The starting design is a 125-residue nanobody directed at a bacterial SiaC family regulatory phosphoprotein domain-containing protein. The binding effects described here come from a model, as do the structures, so experiments could show something different.

Target sequence: METIIREDTPKTPFVRLDGEKGFVEIKGRSIPENSVDFYKPLIDWIDQYAKSPQENTVINIQLEYFNTSSSKCILDIFKKLELLHKKGHKVQVNWYYEEDDEDMFEAGEDYQSIINLPFKMIEMEE

Starting nanobody: QVQLVESGGGSVQAGGSLRLSCVASGDTLSDYVMGWFRQAPGKEREGVAALLDYYGITYYADSVKGRFTVSLDNAKNTVYLQMNSLKPEDTALYYCAASEDFLHFLRRPDVIDYWGQGTQVTVSA

Modelled complex:
Amino acid sequence: METIIREDTPKTPFVRLDGEKGFVEIKGRSIPENSVDFYKPLIDWIDQYAKSPQENTVINIQLEYFNTSSSKCILDIFKKLELLHKKGHKVQVNWYYEEDDEDMFEAGEDYQSIINLPFKMIEMEE
Amino acid sequence: QVQLVESGGGSVQAGGSLRLSCVASGDTLSDYVMGWFRQAPGKEREGVAALLDYYGITYYADSVKGRFTVSLDNAKNTVYLQMNSLKPEDTALYYCAASEDFLHFLRRPDVIDYWGQGTQVTVSA
Repeated sequence: METIIREDTPKTPFVRLDGEKGFVEIKGRSIPENSVDFYKPLIDWIDQYAKSPQENTVINIQLEYFNTSSSKCILDIFKKLELLHKKGHKVQVNWYYEEDDEDMFEAGEDYQSIINLPFKMIEMEE
Repeated sequence: QVQLVESGGGSVQAGGSLRLSCVASGDTLSDYVMGWFRQAPGKEREGVAALLDYYGITYYADSVKGRFTVSLDNAKNTVYLQMNSLKPEDTALYYCAASEDFLHFLRRPDVIDYWGQGTQVTVSA
């Protein structure tokens, strides 16, 4: 399965999709003008990955901030990974937040309360 | 515009049950999370339960988990809160709420786009 890398922009995050390692990374800022268009290739990739997933899948979310439309797309991604987890594949969410960023910390806790996936809350030092 | 009208409040003894209803009218709320907040005297308004219908997701404040159930009747545009095993601590004015922001719904009343006027629930010892 092809590895996909998308470089960040001022409004869109860096993305890494690695099927051989079972690794997804979303990093930076997510305020795309069209969140559905930006996230659709990621969601389609996950649908394809889910046909033959790795035993362990890790998703790293390291966002400085994201808008409401991005939060809905991220929920879609988590719901698809939740299906893998329900089928018995191990899925781990690593949610990164800055030491004094209460909003990002709370966002991670809110996703954790909604999604039946293991979350690890990881504080970054400045 | 959307209007939310609550009903079903009342007085009940501890351990009892009540079912609140919230009828939504106006614009379509298909992209909205809907749910319930409450406010006890002298306290801040707090999130109780939320429903994100298109995913079938319900989520609750820890203080009500296992006792309260939120549900939706799409045909009647009505959101329900079934409250069982009620405690005196559940005494509050209960508000129906709707927002596009599912993530912050229970934590942040300031993201709520539409509020009902509230219905009183009183639980006596």

Residues are numbered sequentially along each chain, not by an antibody scheme. The nanobody sits on a mostly helical surface. From CDR2, Y55 lies against the target's L75 and hydrogen-bonds to its D76, while I57 and Y59 touch its I114. From CDR3, F102 and L103 cover a largely hydrophobic patch, and R107 and R108 pair with acidic residues beside it. Every mutation is in the nanobody, and each mutant is built on and compared with the current lead, initially this design.

Y59->P in CDR2 is predicted to impair binding. Proline still touches the target's I114, as tyrosine does, but the nanobody's Y55 loses its hydrogen bond to the target's D76. The rigid proline may disturb how CDR2 sits.

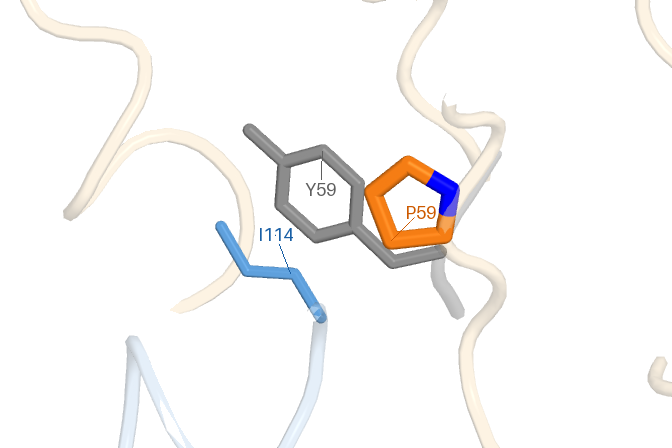
Y59->P beside the target's I114, with the old side chain gray, the new one orange and target residues blue. Throughout, dashed lines are the polar contacts of just the one model drawn; a bond that most other predictions lack is treated as absent in the text.

With F102->Y in CDR3, computed binding goes down sharply, and the model finds no reliable placement for the nanobody. Phenylalanine nestles among the target's S71, K72, L75, Y111 and I114. Tyrosine adds only a hydroxyl, which suggests that this spot has no room or partner for a polar tip.

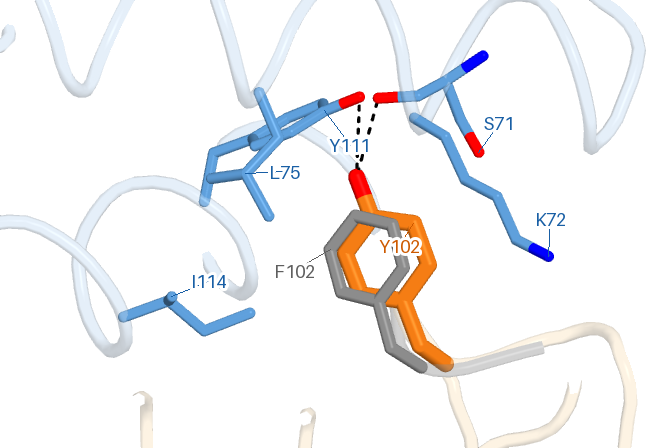
F102->Y with the target's S71, K72, L75, Y111 and I114.

L103->E, next along CDR3, gives much lower predicted affinity and an uncertain pose. Leucine rests against the target's F66, A107, D110 and Y111. Glutamate would bring a negative charge into mostly nonpolar surroundings, close to an aspartate.

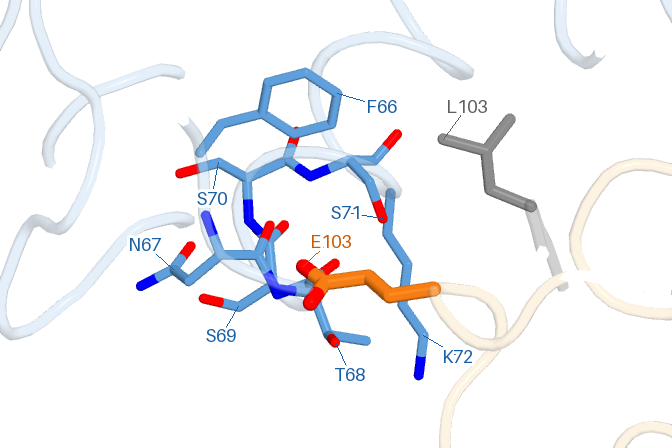
L103->E, overlaid on the earlier design's pose, with the target's F66 and N67 through K72.

L103->F is predicted to impair binding severely, again without a dependable pose. Phenylalanine is hydrophobic like leucine, so the space by the target's F66 and Y111 probably selects for size and shape too.

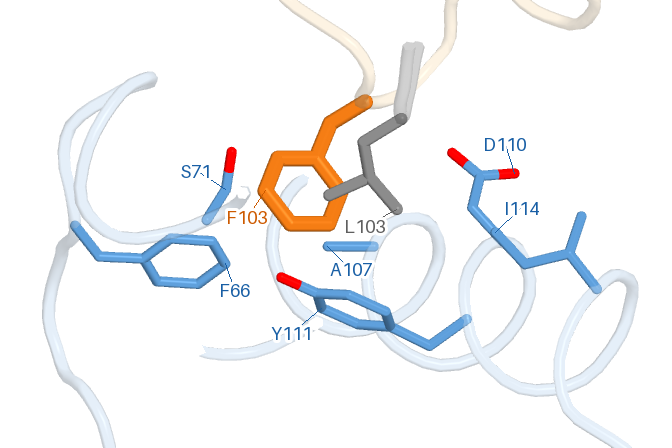
L103->F among the target's F66, S71, A107, D110, Y111 and I114.

For F102->P, predicted affinity is far lower and the docking is unresolved. Proline removes the ring that spans the target's L75, Y111 and I114, and it may also bend CDR3 out of shape.

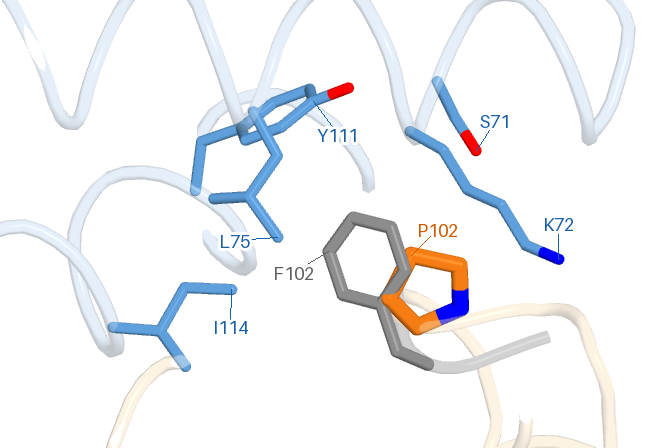
F102->P with the target's S71, K72, L75, Y111 and I114.

L103->K sends computed binding steeply down, leaving no trustworthy pose. Lysine could in principle pair with the target's D110, but either charge fares badly here, consistent with a site suited to a compact nonpolar side chain.

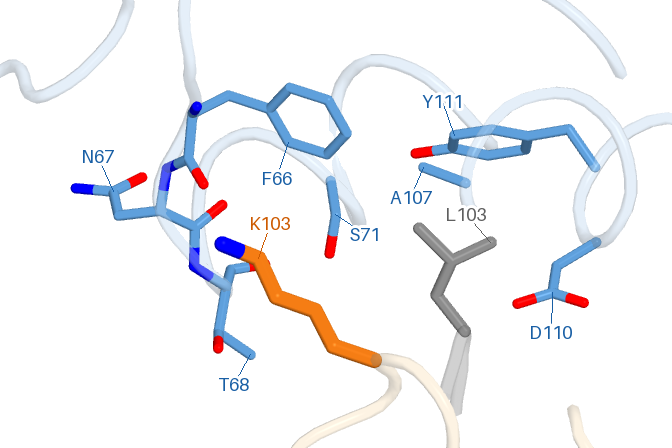
L103->K, overlaid on the earlier design's pose, near the target's F66, A107, D110 and Y111.

R107->E in CDR3 is predicted to impair binding greatly, and the model cannot settle on a complex. Arginine lies along the target's E106 and forms salt bridges with its E109 and D110. Reversing the charge likely turns that attraction into repulsion.

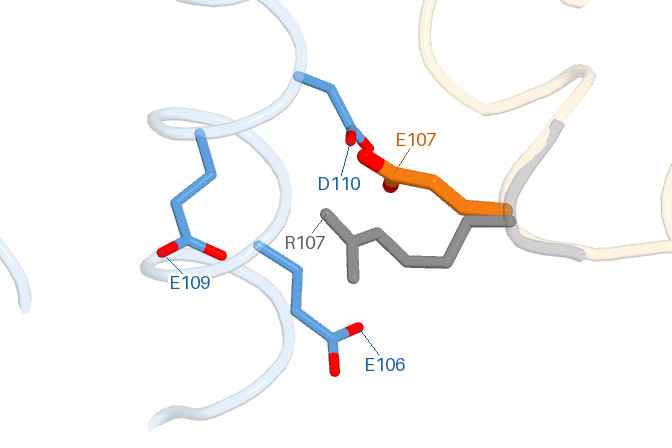
R107->E, overlaid on the earlier design's pose, with the target's E106, E109 and D110.

With R107->T, predicted affinity is also much lower and the pose doubtful. Threonine is short and neutral, so losing the salt bridges appears costly even without added repulsion.

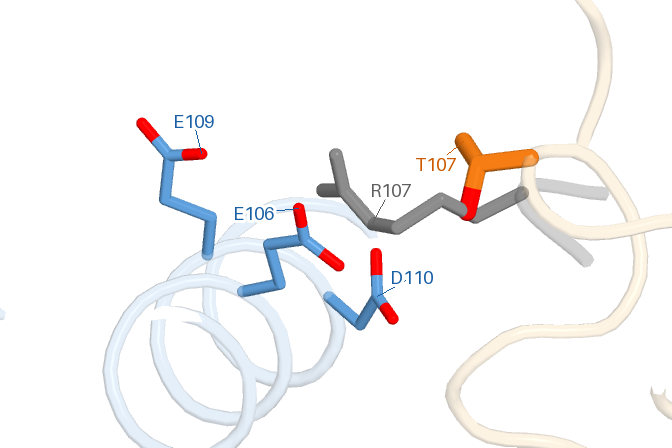
R107->T facing the target's E106, E109 and D110.

Computed binding goes far down for R107->N, which likewise has no convincing placement. An amide can donate hydrogen bonds, but it lacks the reach and charge that arginine offers the target's carboxylates.

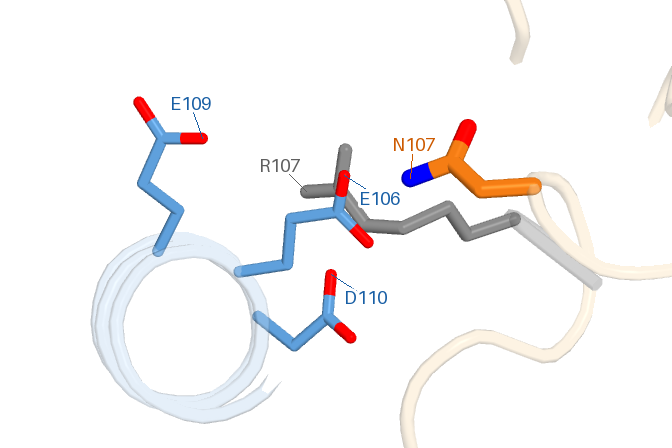
R107->N near the target's E106, E109 and D110.

D101->E in CDR3 is predicted to improve binding. Aspartate only grazes the target's T68, whereas glutamate, one methylene longer, hydrogen-bonds to it. Nearby, the nanobody's H104 gains contact with the target's D103 and E106, including a hydrogen bond to the latter, while the nanobody's L103 slips off the target's D110. The benefit may reflect both the longer reach and a resettled loop. This mutant becomes the current lead, and E101 is carried forward.

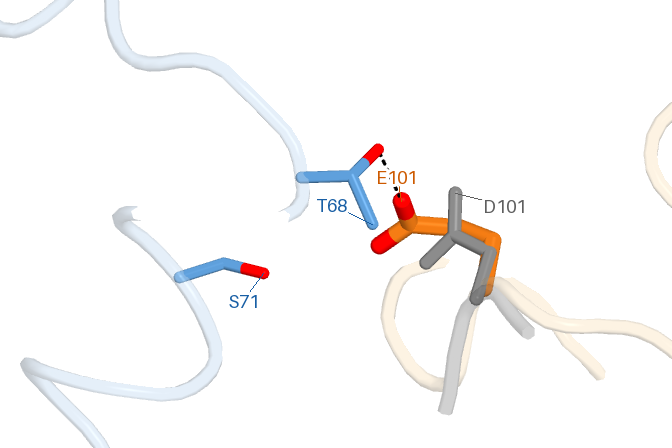
D101->E with the target's T68 and S71.

Predicted affinity is lower with Y55->I in CDR2. In the current lead, tyrosine lies against the target's L75, D76 and K79 and hydrogen-bonds to D76. Isoleucine retains only L75, and a new contact between the nanobody's L103 and the target's S71 apparently does not compensate.

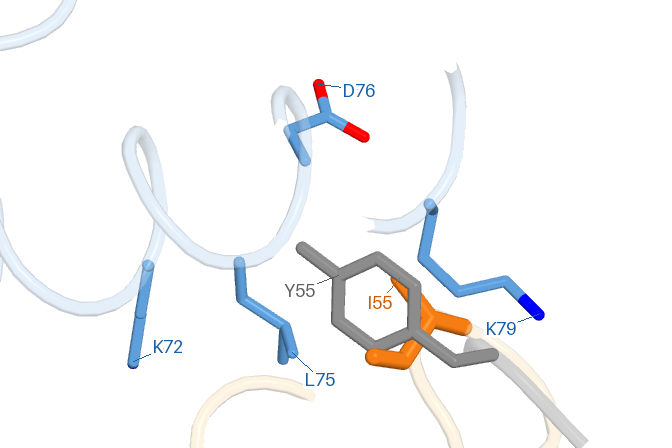
Y55->I with the target's K72, L75, D76 and K79.

Y55->T also brings computed binding down. Threonine has a hydroxyl but makes no lasting contact with the target. Tyrosine's ring probably serves both to cover the helix and to carry its hydroxyl out to the target's D76.

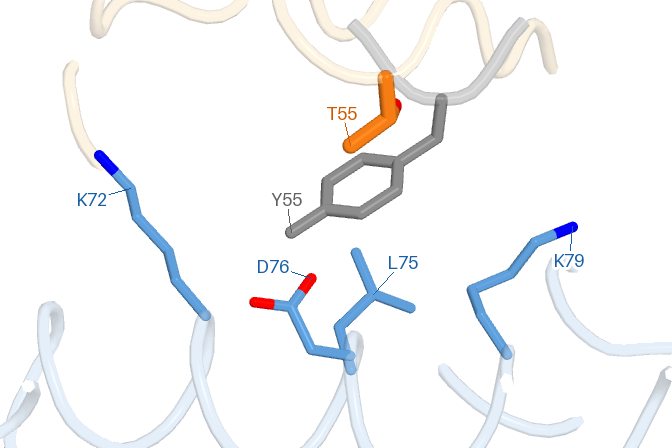
Y55->T near the target's K72, L75, D76 and K79.

R107->A is predicted to impair binding heavily. Alanine makes no stable contact in place of arginine's salt bridges, and the nanobody's H104 loses its packing on the target's D103 and A107 and its hydrogen bond to E106. The backbone of the nanobody's D31 gains a hydrogen bond to the target's K72, and its L103 returns to the target's D110, but neither seems to replace the charge pairing.

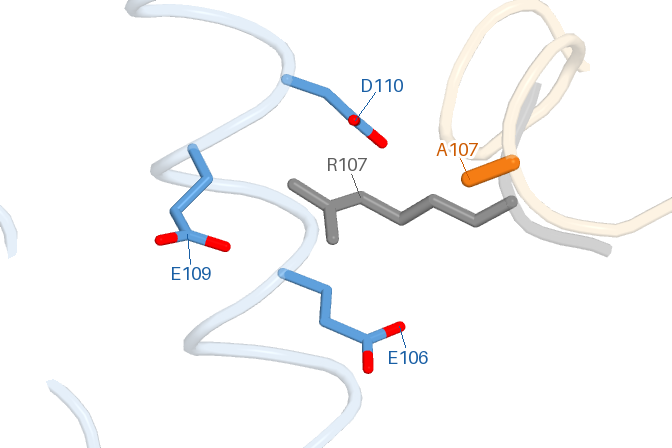
R107->A with the target's E106, E109 and D110.

With F102->M, computed binding goes down. Methionine keeps the contacts with the target's S71, L75 and Y111 but lets go of K72 and I114. A flexible nonpolar chain seems to fill this spot less completely than a flat ring.

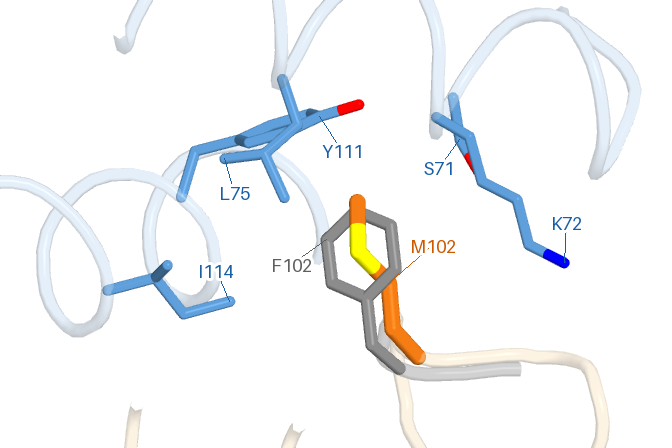
F102->M among the target's S71, K72, L75, Y111 and I114.

R108->S in CDR3 leaves predicted affinity about the same. Serine gives up arginine's salt bridges to the target's D103 and E106, and the nanobody's H104 loses its hydrogen bond to E106. The contacts do not explain why this costs so little, though exposure to water can make salt bridges weak. The current lead keeps R108.

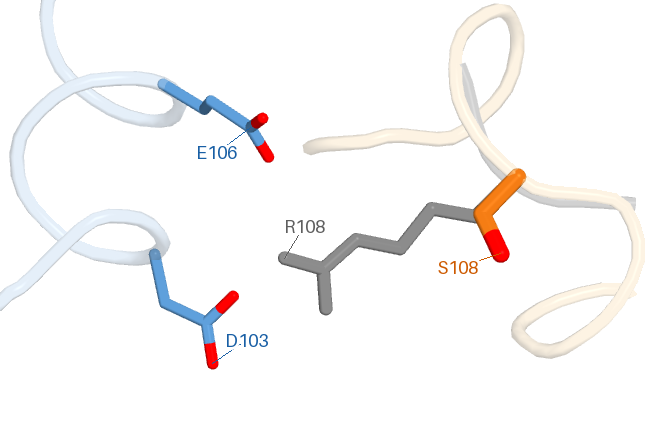
R108->S with the target's D103 and E106.

Predicted affinity is far lower for Y59->R. Arginine trades tyrosine's contact with the target's I114 for a salt bridge to its D110, and the nanobody's R107 stops packing against that aspartate. The new arginine may compete with R107 while leaving a hydrophobic surface less covered.

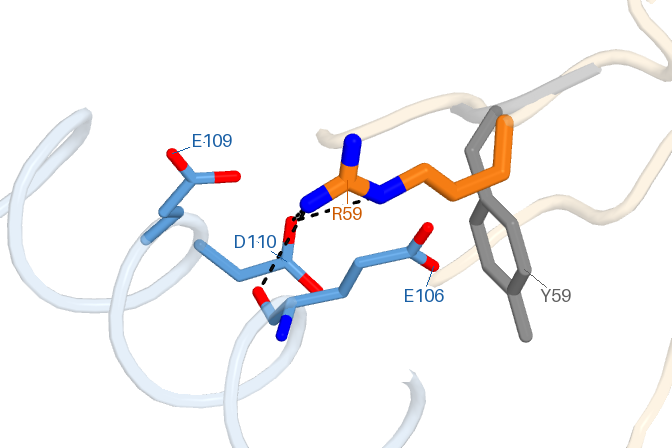
Y59->R, with the old nanobody overlaid on the new pose, by the target's E106, E109 and D110.

With H104->Y in CDR3, computed binding goes up. Like histidine, tyrosine lies against the target's D103, E106 and A107 and hydrogen-bonds through its own backbone to D110. Its side chain, however, hydrogen-bonds to the backbone of the target's D103 instead of to E106. The larger ring may fit better, and a backbone partner may be steadier than a mobile glutamate. Y104 joins E101 in the current lead.

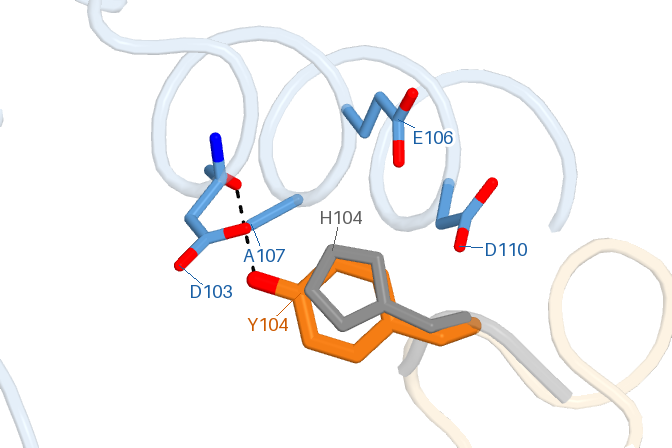
H104->Y with the target's D103, E106, A107 and D110.

E101->F is predicted to impair binding. Phenylalanine touches the target's T68 but cannot make glutamate's hydrogen bond. As with the original aspartate, being near the threonine seems to be worth less than bonding to it.

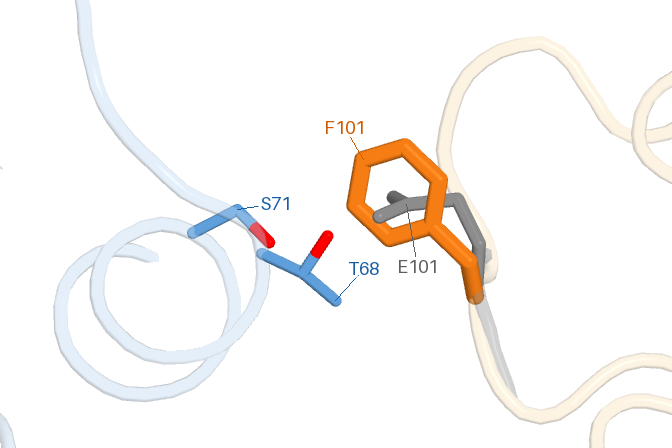
E101->F beside the target's T68 and S71.

The best design overall carries D101->E and H104->Y. Its predicted affinity is much higher than that of the starting nanobody, and its interface is modelled with confidence.

Final nanobody: QVQLVESGGGSVQAGGSLRLSCVASGDTLSDYVMGWFRQAPGKEREGVAALLDYYGITYYADSVKGRFTVSLDNAKNTVYLQMNSLKPEDTALYYCAASEEFLYFLRRPDVIDYWGQGTQVTVSA

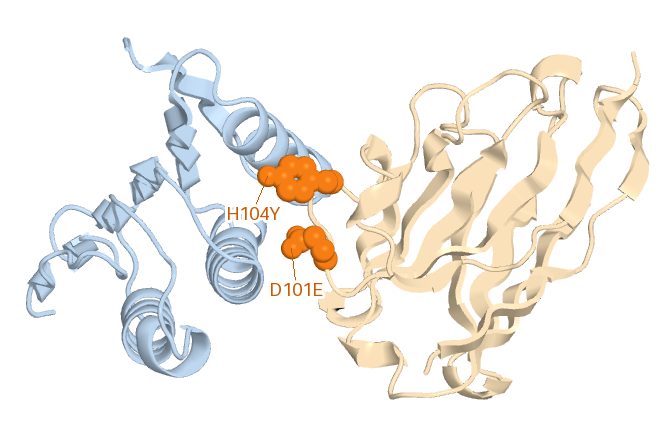
The whole final complex, with the target pale blue, the nanobody pale orange and the side chains that differ from the start as orange spheres.

Against this target, the predictions favor a closely fitted nonpolar center with long polar side chains around it. Nanobody position 102 prefers phenylalanine against the target's L75, Y111 and I114, and position 103 prefers leucine by the target's F66, A107 and Y111. Arginine at nanobody position 107 is the main charged anchor, pairing with the target's E109 and D110, whereas the arginine at 108 can give way to serine with little predicted change.

Around that center, the model favors a glutamate at 101 that reaches the target's T68 and a tyrosine at 104 that reaches the backbone of its D103. In CDR2, it favors tyrosine at 55 for the target's L75 and D76, and at 59 for its I114. The I57 contact with the target is present throughout the starting and final designs but is not tested by mutation.

The changes the predictions argue against are a hydroxyl, proline or flexible chain at 102, a charge or aromatic ring at 103, and a short or acidic residue at 107. They also disfavor smaller side chains at 55, proline or arginine at 59, and a nonpolar ring at 101.